The target is the rod shape-determining protein RodA from Neisseriaceae.

Target sequence: MQFQEHSQTGGWEVETDGEGRLKINGRVFESAVCLAGGACRPAAERTPQDLSPASFEALPAEGARPEVVIVGTGAKQQFLHPRLNAALAAHGIGIEYMSTAAACRTLMMLQSEGREVWAWLWPSEKAV

Starting nanobody, numbered sequentially along the chain: EVQLVESGGGLVQAGGSLRLSCVASGISLIGINMAWYRQPPGNERDWVATILPRNIFYADSVKGRFTVSRDNAKNTLYLQMNSLEPEDTATYYCWDLDNNIWGQGTLVTVSS

In silico complex, binder last:
């Protein structure tokens, strides 16, 4: 399935909706998404805790490497294993964990300033 | 409940320095994502800098001249502005990206 190619000028439009789902370039997603190298794909990891150093080794080696990887862990920031920080730091890549809402805002503002940023985003829980 | 209050703005001569403060209440700044934006007179808000728990980013126009930092004991975000130029004239705002809350702004005027 192709994502909205004609709406990718200047980076991704990313937000959470009132039910905590991801809305990316106007399209709603109910499961986790990986944004890397200009592509939007379903995340292979079911939960943020399933991220491992291997999650980042499978990404394309050709093309721009990210300055930072942003992980939106859902409604609230979650603690993830420090091994992820170490694995990416060995390649000069930062990693940040935050709520998915904050991740959407941070990703968009950094991309609008020309920064190479990759993201894994988990939907938030539904608002009460 | 969460409030951000900027201060430290004023009139300064070109080449001068100024330190802005953004004091948070209702939330701790530890581990949260914050940014500085500015709005020049008659223009849209422009990004200045972003501070994340482990990474800091600056707009190219301010890199090397501005430094963002935080003081957790005072629950305060700082923007140290050096080598100020007339084009740095703007109202400066801090932004809490986690809660999507903006401060009311502090005016900086740089005269030639």
């Amino acid at each position: 399935m192709q994502f909205q190619e004609h709406s990718q000028t200047g980076g991704w439009e990313v937000e959470t909706d009132g039910e905590g789902r991801l809305k990316i370039n106007g399209r709603v997603f109910e499961s986790a998404v990986c944004l890397a190298g200009g592509a939007c794909r379903p995340a292979a990891e079911r939960t943020p805790q399933d991220l491992s150093p291997a999650s980042f080794e499978a990404l394309p080696a050709e093309g721009a490497r990210p300055e930072v990887v942003i992980v939106g862990t859902g409604a609230k920031q979650q603690f993830l294993h420090p091994r992820l920080n170490a694995a990416l730091a060995a390649h000069g890549i930062g990693i940040e964990y935050m709520s998915t809402a904050a991740a959407c805002r941070t990703l968009m503002m950094l991309q609008s300033e020309g920064r190479e940023v990759w993201a894994w985003l988990w939907p938030s829980e539904k608002a009460v | 409940e969460v409030q951000l209050v900027e201060s430290g703005g004023g009139l300064v001569q070109a080449g001068g320095s100024l330190r802005l403060s953004c004091v948070a209440s209702g939330i701790s700044l530890i581990g949260i994502n914050m940014a500085w934006y500015r709005q020049p007179p008659g223009n849209e808000r422009d990004w200045v800098a972003t501070i994340l728990p482990r990474n800091i980013f600056y707009a190219d126009s301010v890199k090397g001249r501005f430094t963002v930092s935080r003081d957790n004991a005072k629950n305060t975000l700082y923007l140290q502005m050096n080598s100020l130029e007339p084009e740095d004239t703007a109202t400066y705002y801090c932004w809490d990206l986690d809660n999507n809350i903006w401060g009311q702004g502090t005016l900086v005027t740089v005269s030639s």

All structures and outcomes here were computed by a prediction model, not measured in an assay.

## Trial 1: G31N and L97I

The binder's G31, in CDR1, grazed target Q77, while L97, in CDR3, lay against target R105 and M109 and hydrogen-bonded to R105 through its backbone. With G31N and L97I introduced, predicted affinity rose, and this variant became the parent. N31 brushed Q77 and F79. I97 kept the backbone bond and packed against A102 and M109, perhaps fitting that helix better, though neither change was tested alone.

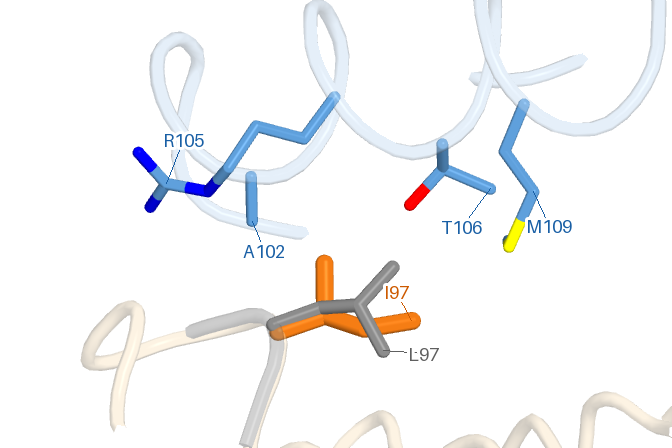
L97I beside target A102, R105, T106 and M109, with the old side chain gray, the new one orange and the target blue. In every panel, a dashed line is a polar contact in that particular model; the description keeps to bonds found in a majority of the models.

## Trial 2: P53G

P53, in the binder's CDR2, only skimmed target E96. P53G made for a far worse predicted binder than the parent. Glycine skimmed E96 too, but binder N33 lost target M98, and binder R54 lost its salt bridge to E96 and its contact with Y97. Exchanging a rigid ring for the most flexible residue may have loosened the loop.

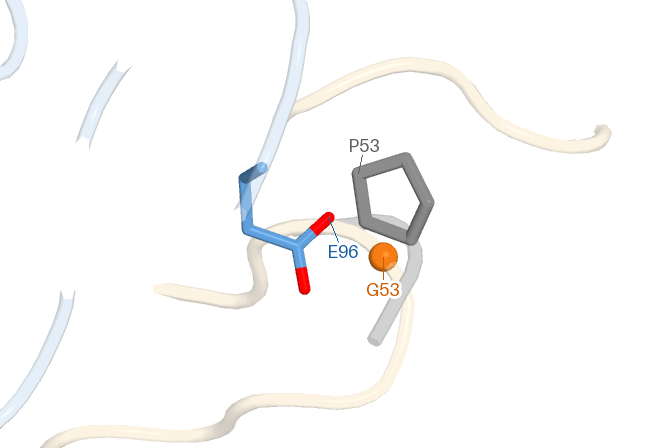
P53G beside target E96.

## Trial 3: R54G and F57R

In CDR2, R54 held target E96 by a salt bridge and a backbone hydrogen bond and touched Y97, while F57 rested on target V68 and L110. In predicted binding, the R54G/F57R variant was severely impaired. The model could not place it reliably. A charge on that hydrophobic patch is a plausible cause, but the glycine may have contributed.

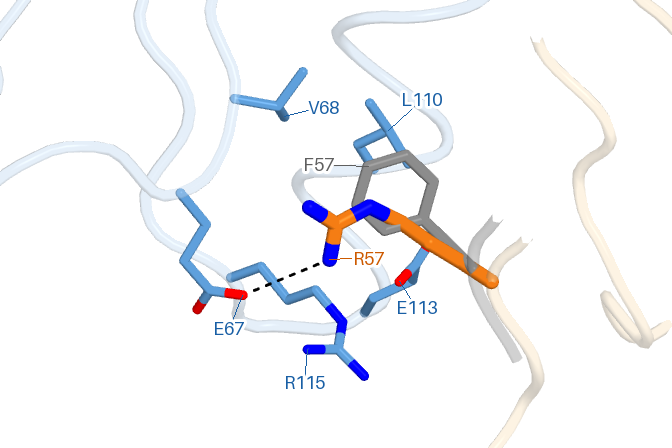
F57R with target E67, V68, L110, E113 and R115.

## Trial 4: P53V

P53V again replaced the proline at the edge of target E96. The variant's computed affinity was higher than the parent's, and it became the new parent. V53 packed against target F79 and made a backbone hydrogen bond to E96, probably helped by an amide hydrogen that proline lacks. The N33 contact with M98 and the R54 salt bridge disappeared, as with glycine, so those losses alone could not explain trial 2. Valine's hydrophobic, branched side chain likely made the difference.

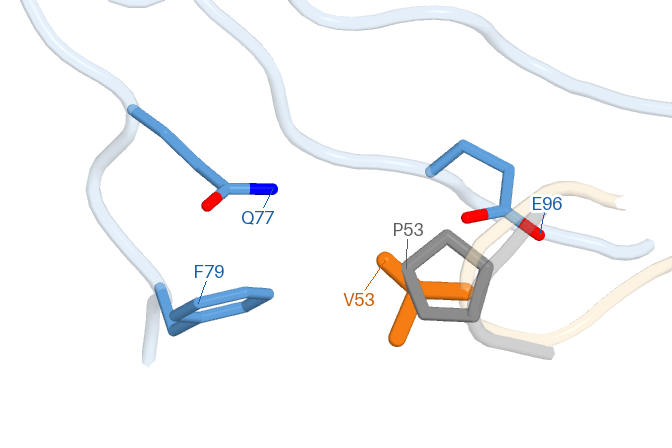
P53V with target Q77, F79 and E96.

## Trial 5: N100H

The binder's N100, in CDR3, leaned on target R105. The modeled complex suggested that N100H left binding about where the parent had it, and the change was not kept. Histidine made the same contact, apparently gaining nothing from its ring.

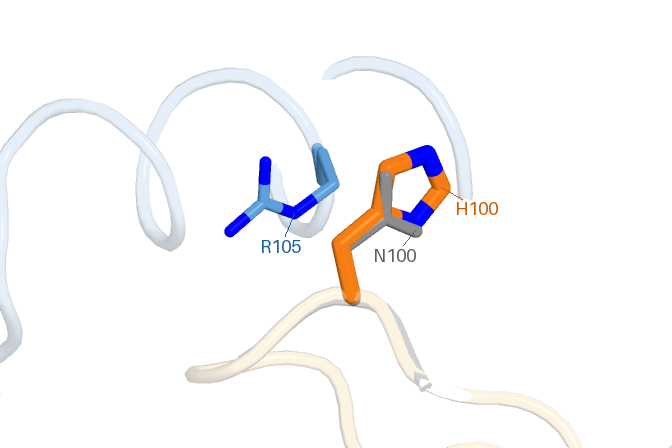
N100H beside target R105.

## Trial 6: W95F

W95, at the base of the binder's CDR3, lay across target R105 and M109. With W95F introduced, predicted affinity held steady, and the parent stayed. Phenylalanine covered both residues, suggesting that a smaller aromatic sufficed. New contacts from binder A35, W47 and D60 to target M109, L110 and E113, respectively, brought no net benefit.

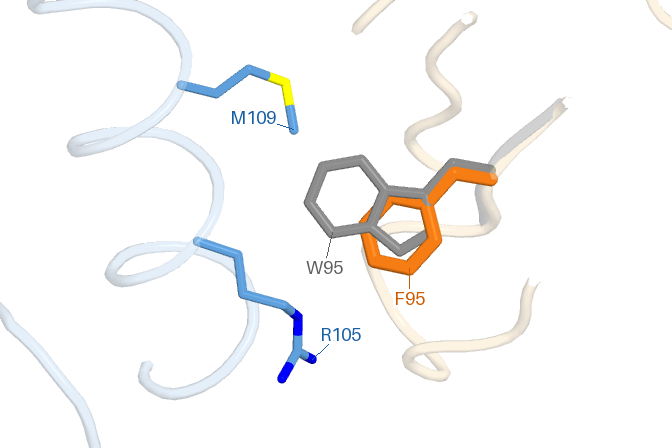
W95F with target R105 and M109.

## Trial 7: Y58H

Y58, in the binder's CDR2, hydrogen-bonded to target R115 through its backbone. Y58H made for an essentially unchanged binder in the prediction and was not carried forward. H58 retained the bond, as one might expect of a main-chain interaction.

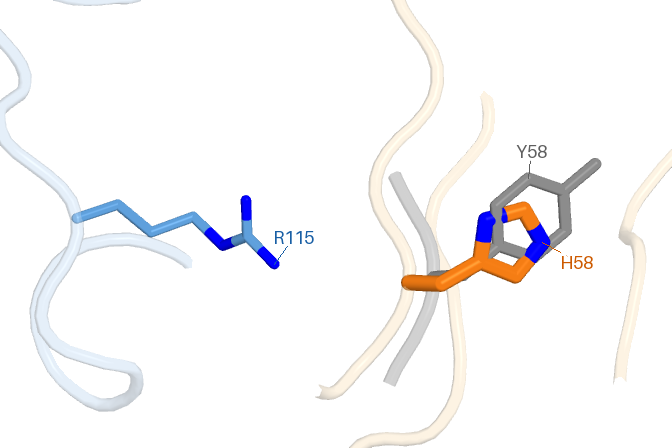
Y58H beside target R115.

## Trial 8: L52E and N55D

In CDR2, L52 sat against target E96 and T106, and N55 hydrogen-bonded to E96 through both backbone and side chain. Predicted binding of the L52E/N55D variant was badly impaired relative to the parent, and no trustworthy pose emerged. Both changes put carboxylates near acidic E96, so repulsion is a reasonable guess, although their effects could not be separated.

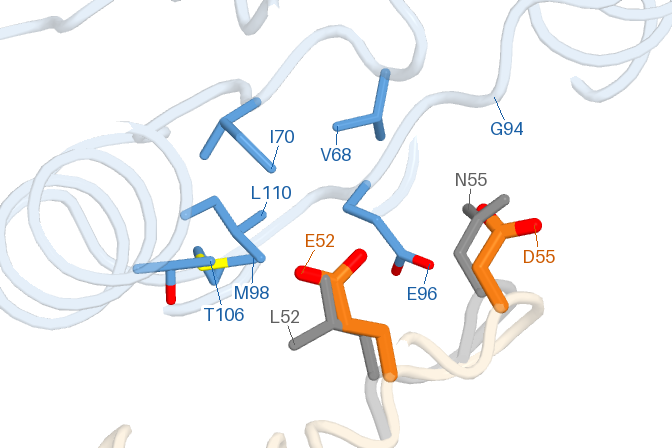
L52E and N55D laid onto the parent's pose, with target V68, I70, G94, E96, M98, T106 and L110.

## Trial 9: A35M

A35M enlarged a binder CDR1 residue that just reached target M109. The variant's computed affinity was far lower than the parent's. M35 did pack against M109, but binder T50, W95 and I97 all lost contact with it. The longer side chain probably intruded on the space where those residues had cradled the target's methionine.

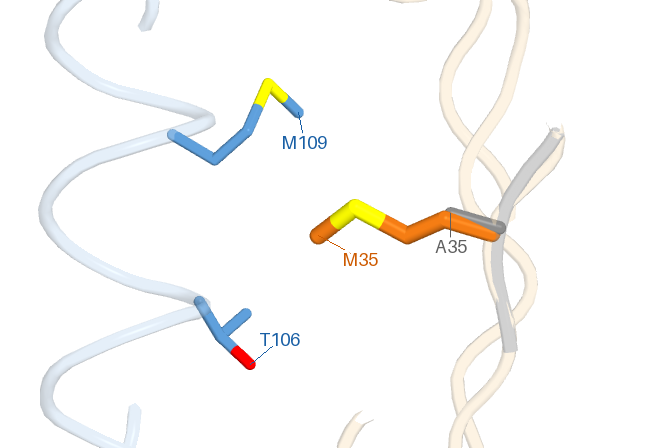
A35M with target T106 and M109.

## Trial 10: V53R and F57R

The parent's V53 touched target F79 and bonded to E96 through its backbone, while F57 covered V68, L110 and R115. The model suggested that V53R with F57R greatly loosened binding.

R53 hydrogen-bonded to target Q77 and the Y97 backbone, and R57 formed a salt bridge with E67 but sat near the like charge of R115. Binder D60 gained a salt bridge to R115, while N31 lost its hold on Q77 and F79. The new polar contacts apparently could not replace the hydrophobic packing, though neither arginine could be blamed alone.

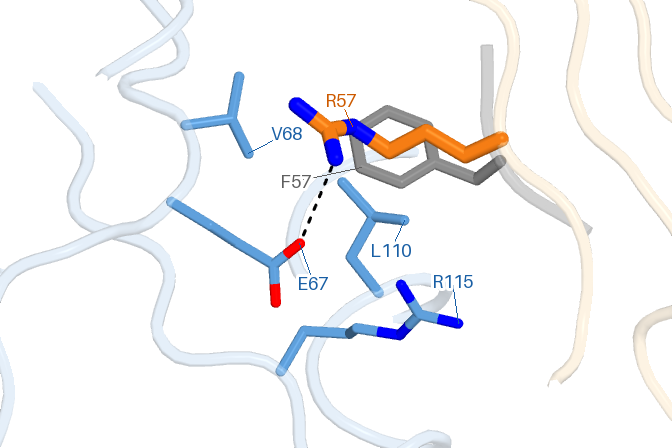
F57R with target E67, V68, L110 and R115.

## Trial 11: L52R

L52R replaced the binder leucine lying against target E96 and T106. With it introduced, predicted affinity fell sharply from the parent's, and the binder's placement became uncertain. A charge complementary to E96 was thus no remedy. Together with trial 8, this suggested a site suited to a compact nonpolar side chain rather than either charge.

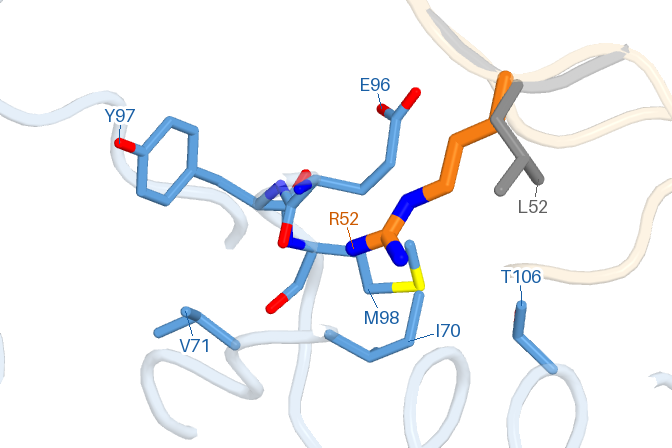
L52R laid onto the parent's pose, with target I70, V71, E96, Y97, M98 and T106.

## Trial 12: R54G and F57H

The parent's R54 now lay against target N85 and E96, with a backbone bond to E96, and F57 covered V68, L110 and R115. R54G with F57H made for a worse predicted binder. G54 kept only the backbone bond, and H57 touched V68 and L110 but not R115. A smaller, more polar ring or a more flexible loop could account for the decline.

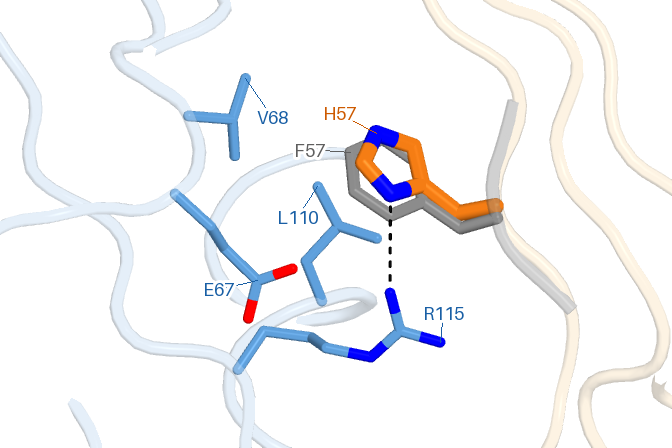
F57H with target E67, V68, L110 and R115.

## Trial 13: R54V and W95F

Binder R54 contacted target N85 and E96, and W95 contacted R105 and M109. In predicted binding, the R54V/W95F variant was about unchanged, so the parent stayed. V54 preserved the backbone bond to E96, and F95 kept tryptophan's partners. Since W95F alone had been neutral, the arginine side chain appeared dispensable.

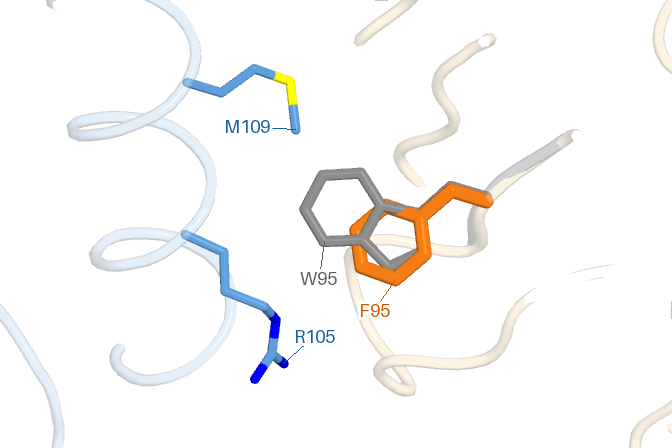
W95F with target R105 and M109.

## Trial 14: R54H

R54H changed only the binder arginine beside target N85 and E96. The variant's computed affinity was much the same as the parent's, and it was not adopted. H54 lost N85 but still touched E96 and kept the backbone bond, again suggesting that the main chain mattered more than the charge.

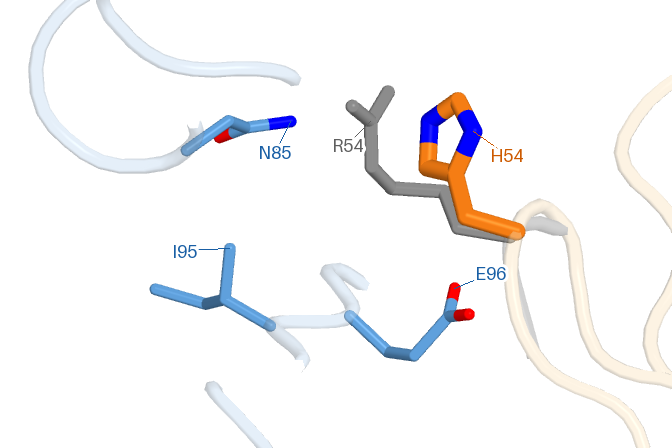
R54H with target N85, I95 and E96.

## Trial 15: F57L and I97M

Binder F57 covered target V68, L110 and R115, while I97 met A102 and M109 and bonded to R105 through its backbone. The modeled complex suggested that F57L with I97M loosened binding relative to the parent.

L57 touched E67 and V68 but no longer L110 or R115. M97 kept the backbone bond and M109, trading A102 for T106. Binder L52 lost T106, and Y37 lost M109. Both changes were hydrophobic, so shape was the likelier problem, at either position or both.

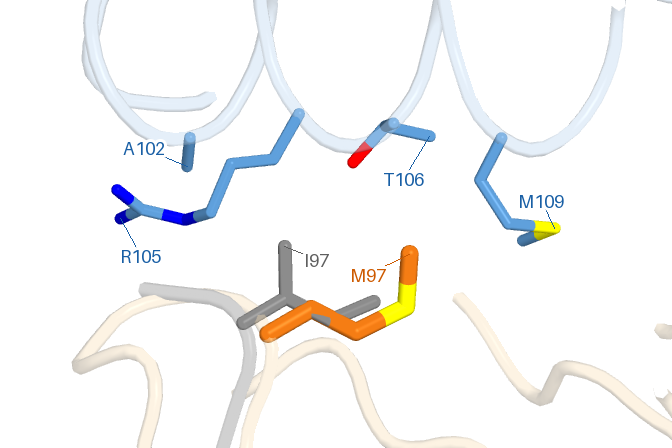
I97M with target A102, R105, T106 and M109.

## Trial 16: I97W

I97W replaced the binder isoleucine nestled against target A102 and M109. With it introduced, predicted affinity fell far below the parent's. W97 kept the backbone bond and packed against R105 and M109, but binder W95, D98 and N100 all lost R105. The bulky indole probably disrupted the way CDR3 surrounded that arginine.

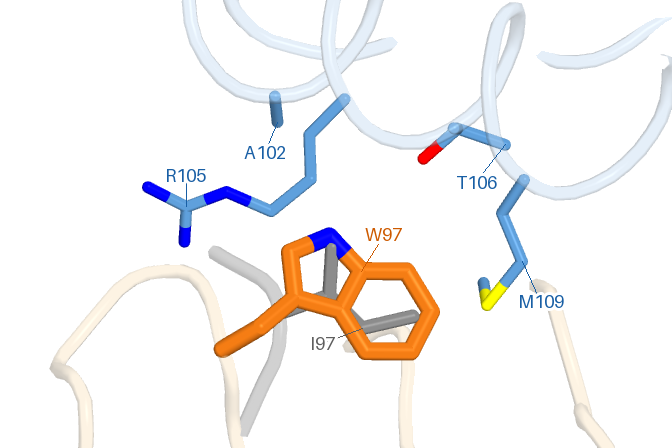
I97W with target A102, R105, T106 and M109.

## What the predictions favor

The best design was the parent from trial 4, carrying G31N, P53V and L97I. Its interface was modeled with confidence, and its predicted binding was far better than the starting nanobody's.

Final sequence: EVQLVESGGGLVQAGGSLRLSCVASGISLININMAWYRQPPGNERDWVATILVRNIFYADSVKGRFTVSRDNAKNTLYLQMNSLEPEDTATYYCWDIDNNIWGQGTLVTVSS

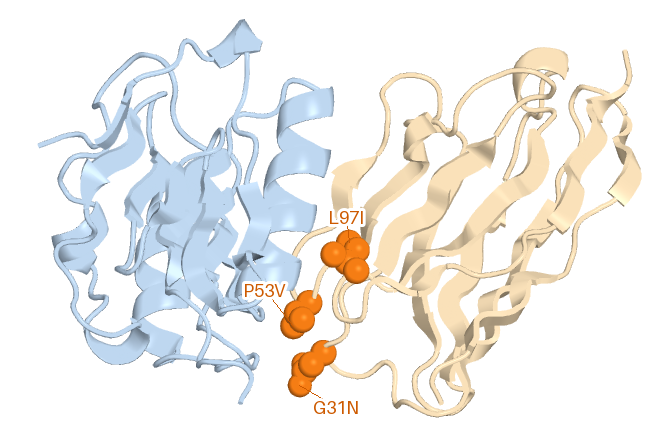
The final complex, with the target pale blue, the binder pale orange and the changed side chains as orange spheres.

The predictions favored a binder whose CDR2 hydrogen-bonded to target E96 through the backbone at 53, 54 and 55 and the side chain of N55. Close-fitting hydrophobics flanked these bonds: L52 against E96 and T106, V53 against F79, and F57 over V68 and L110. Nearby, N31 reached Q77 and F79.

On the target's helix, M109 was held by binder Y37, W47, T50, W95 and I97, and R105 by CDR3, including backbone bonds from 97 and 98. The model favored a small residue at 35, an aromatic at 95 and a compact branched one at 97. The substitutions at 58 and 100, and histidine or valine at 54, were tolerated without gain.

The predictions argued against glycine at 53, charge at 52 and extra bulk at 35 or 97. Every variant lacking F57 also fared worse, though each carried a second change. Overall, they favored snug nonpolar packing and preserved backbone bonds over added salt bridges.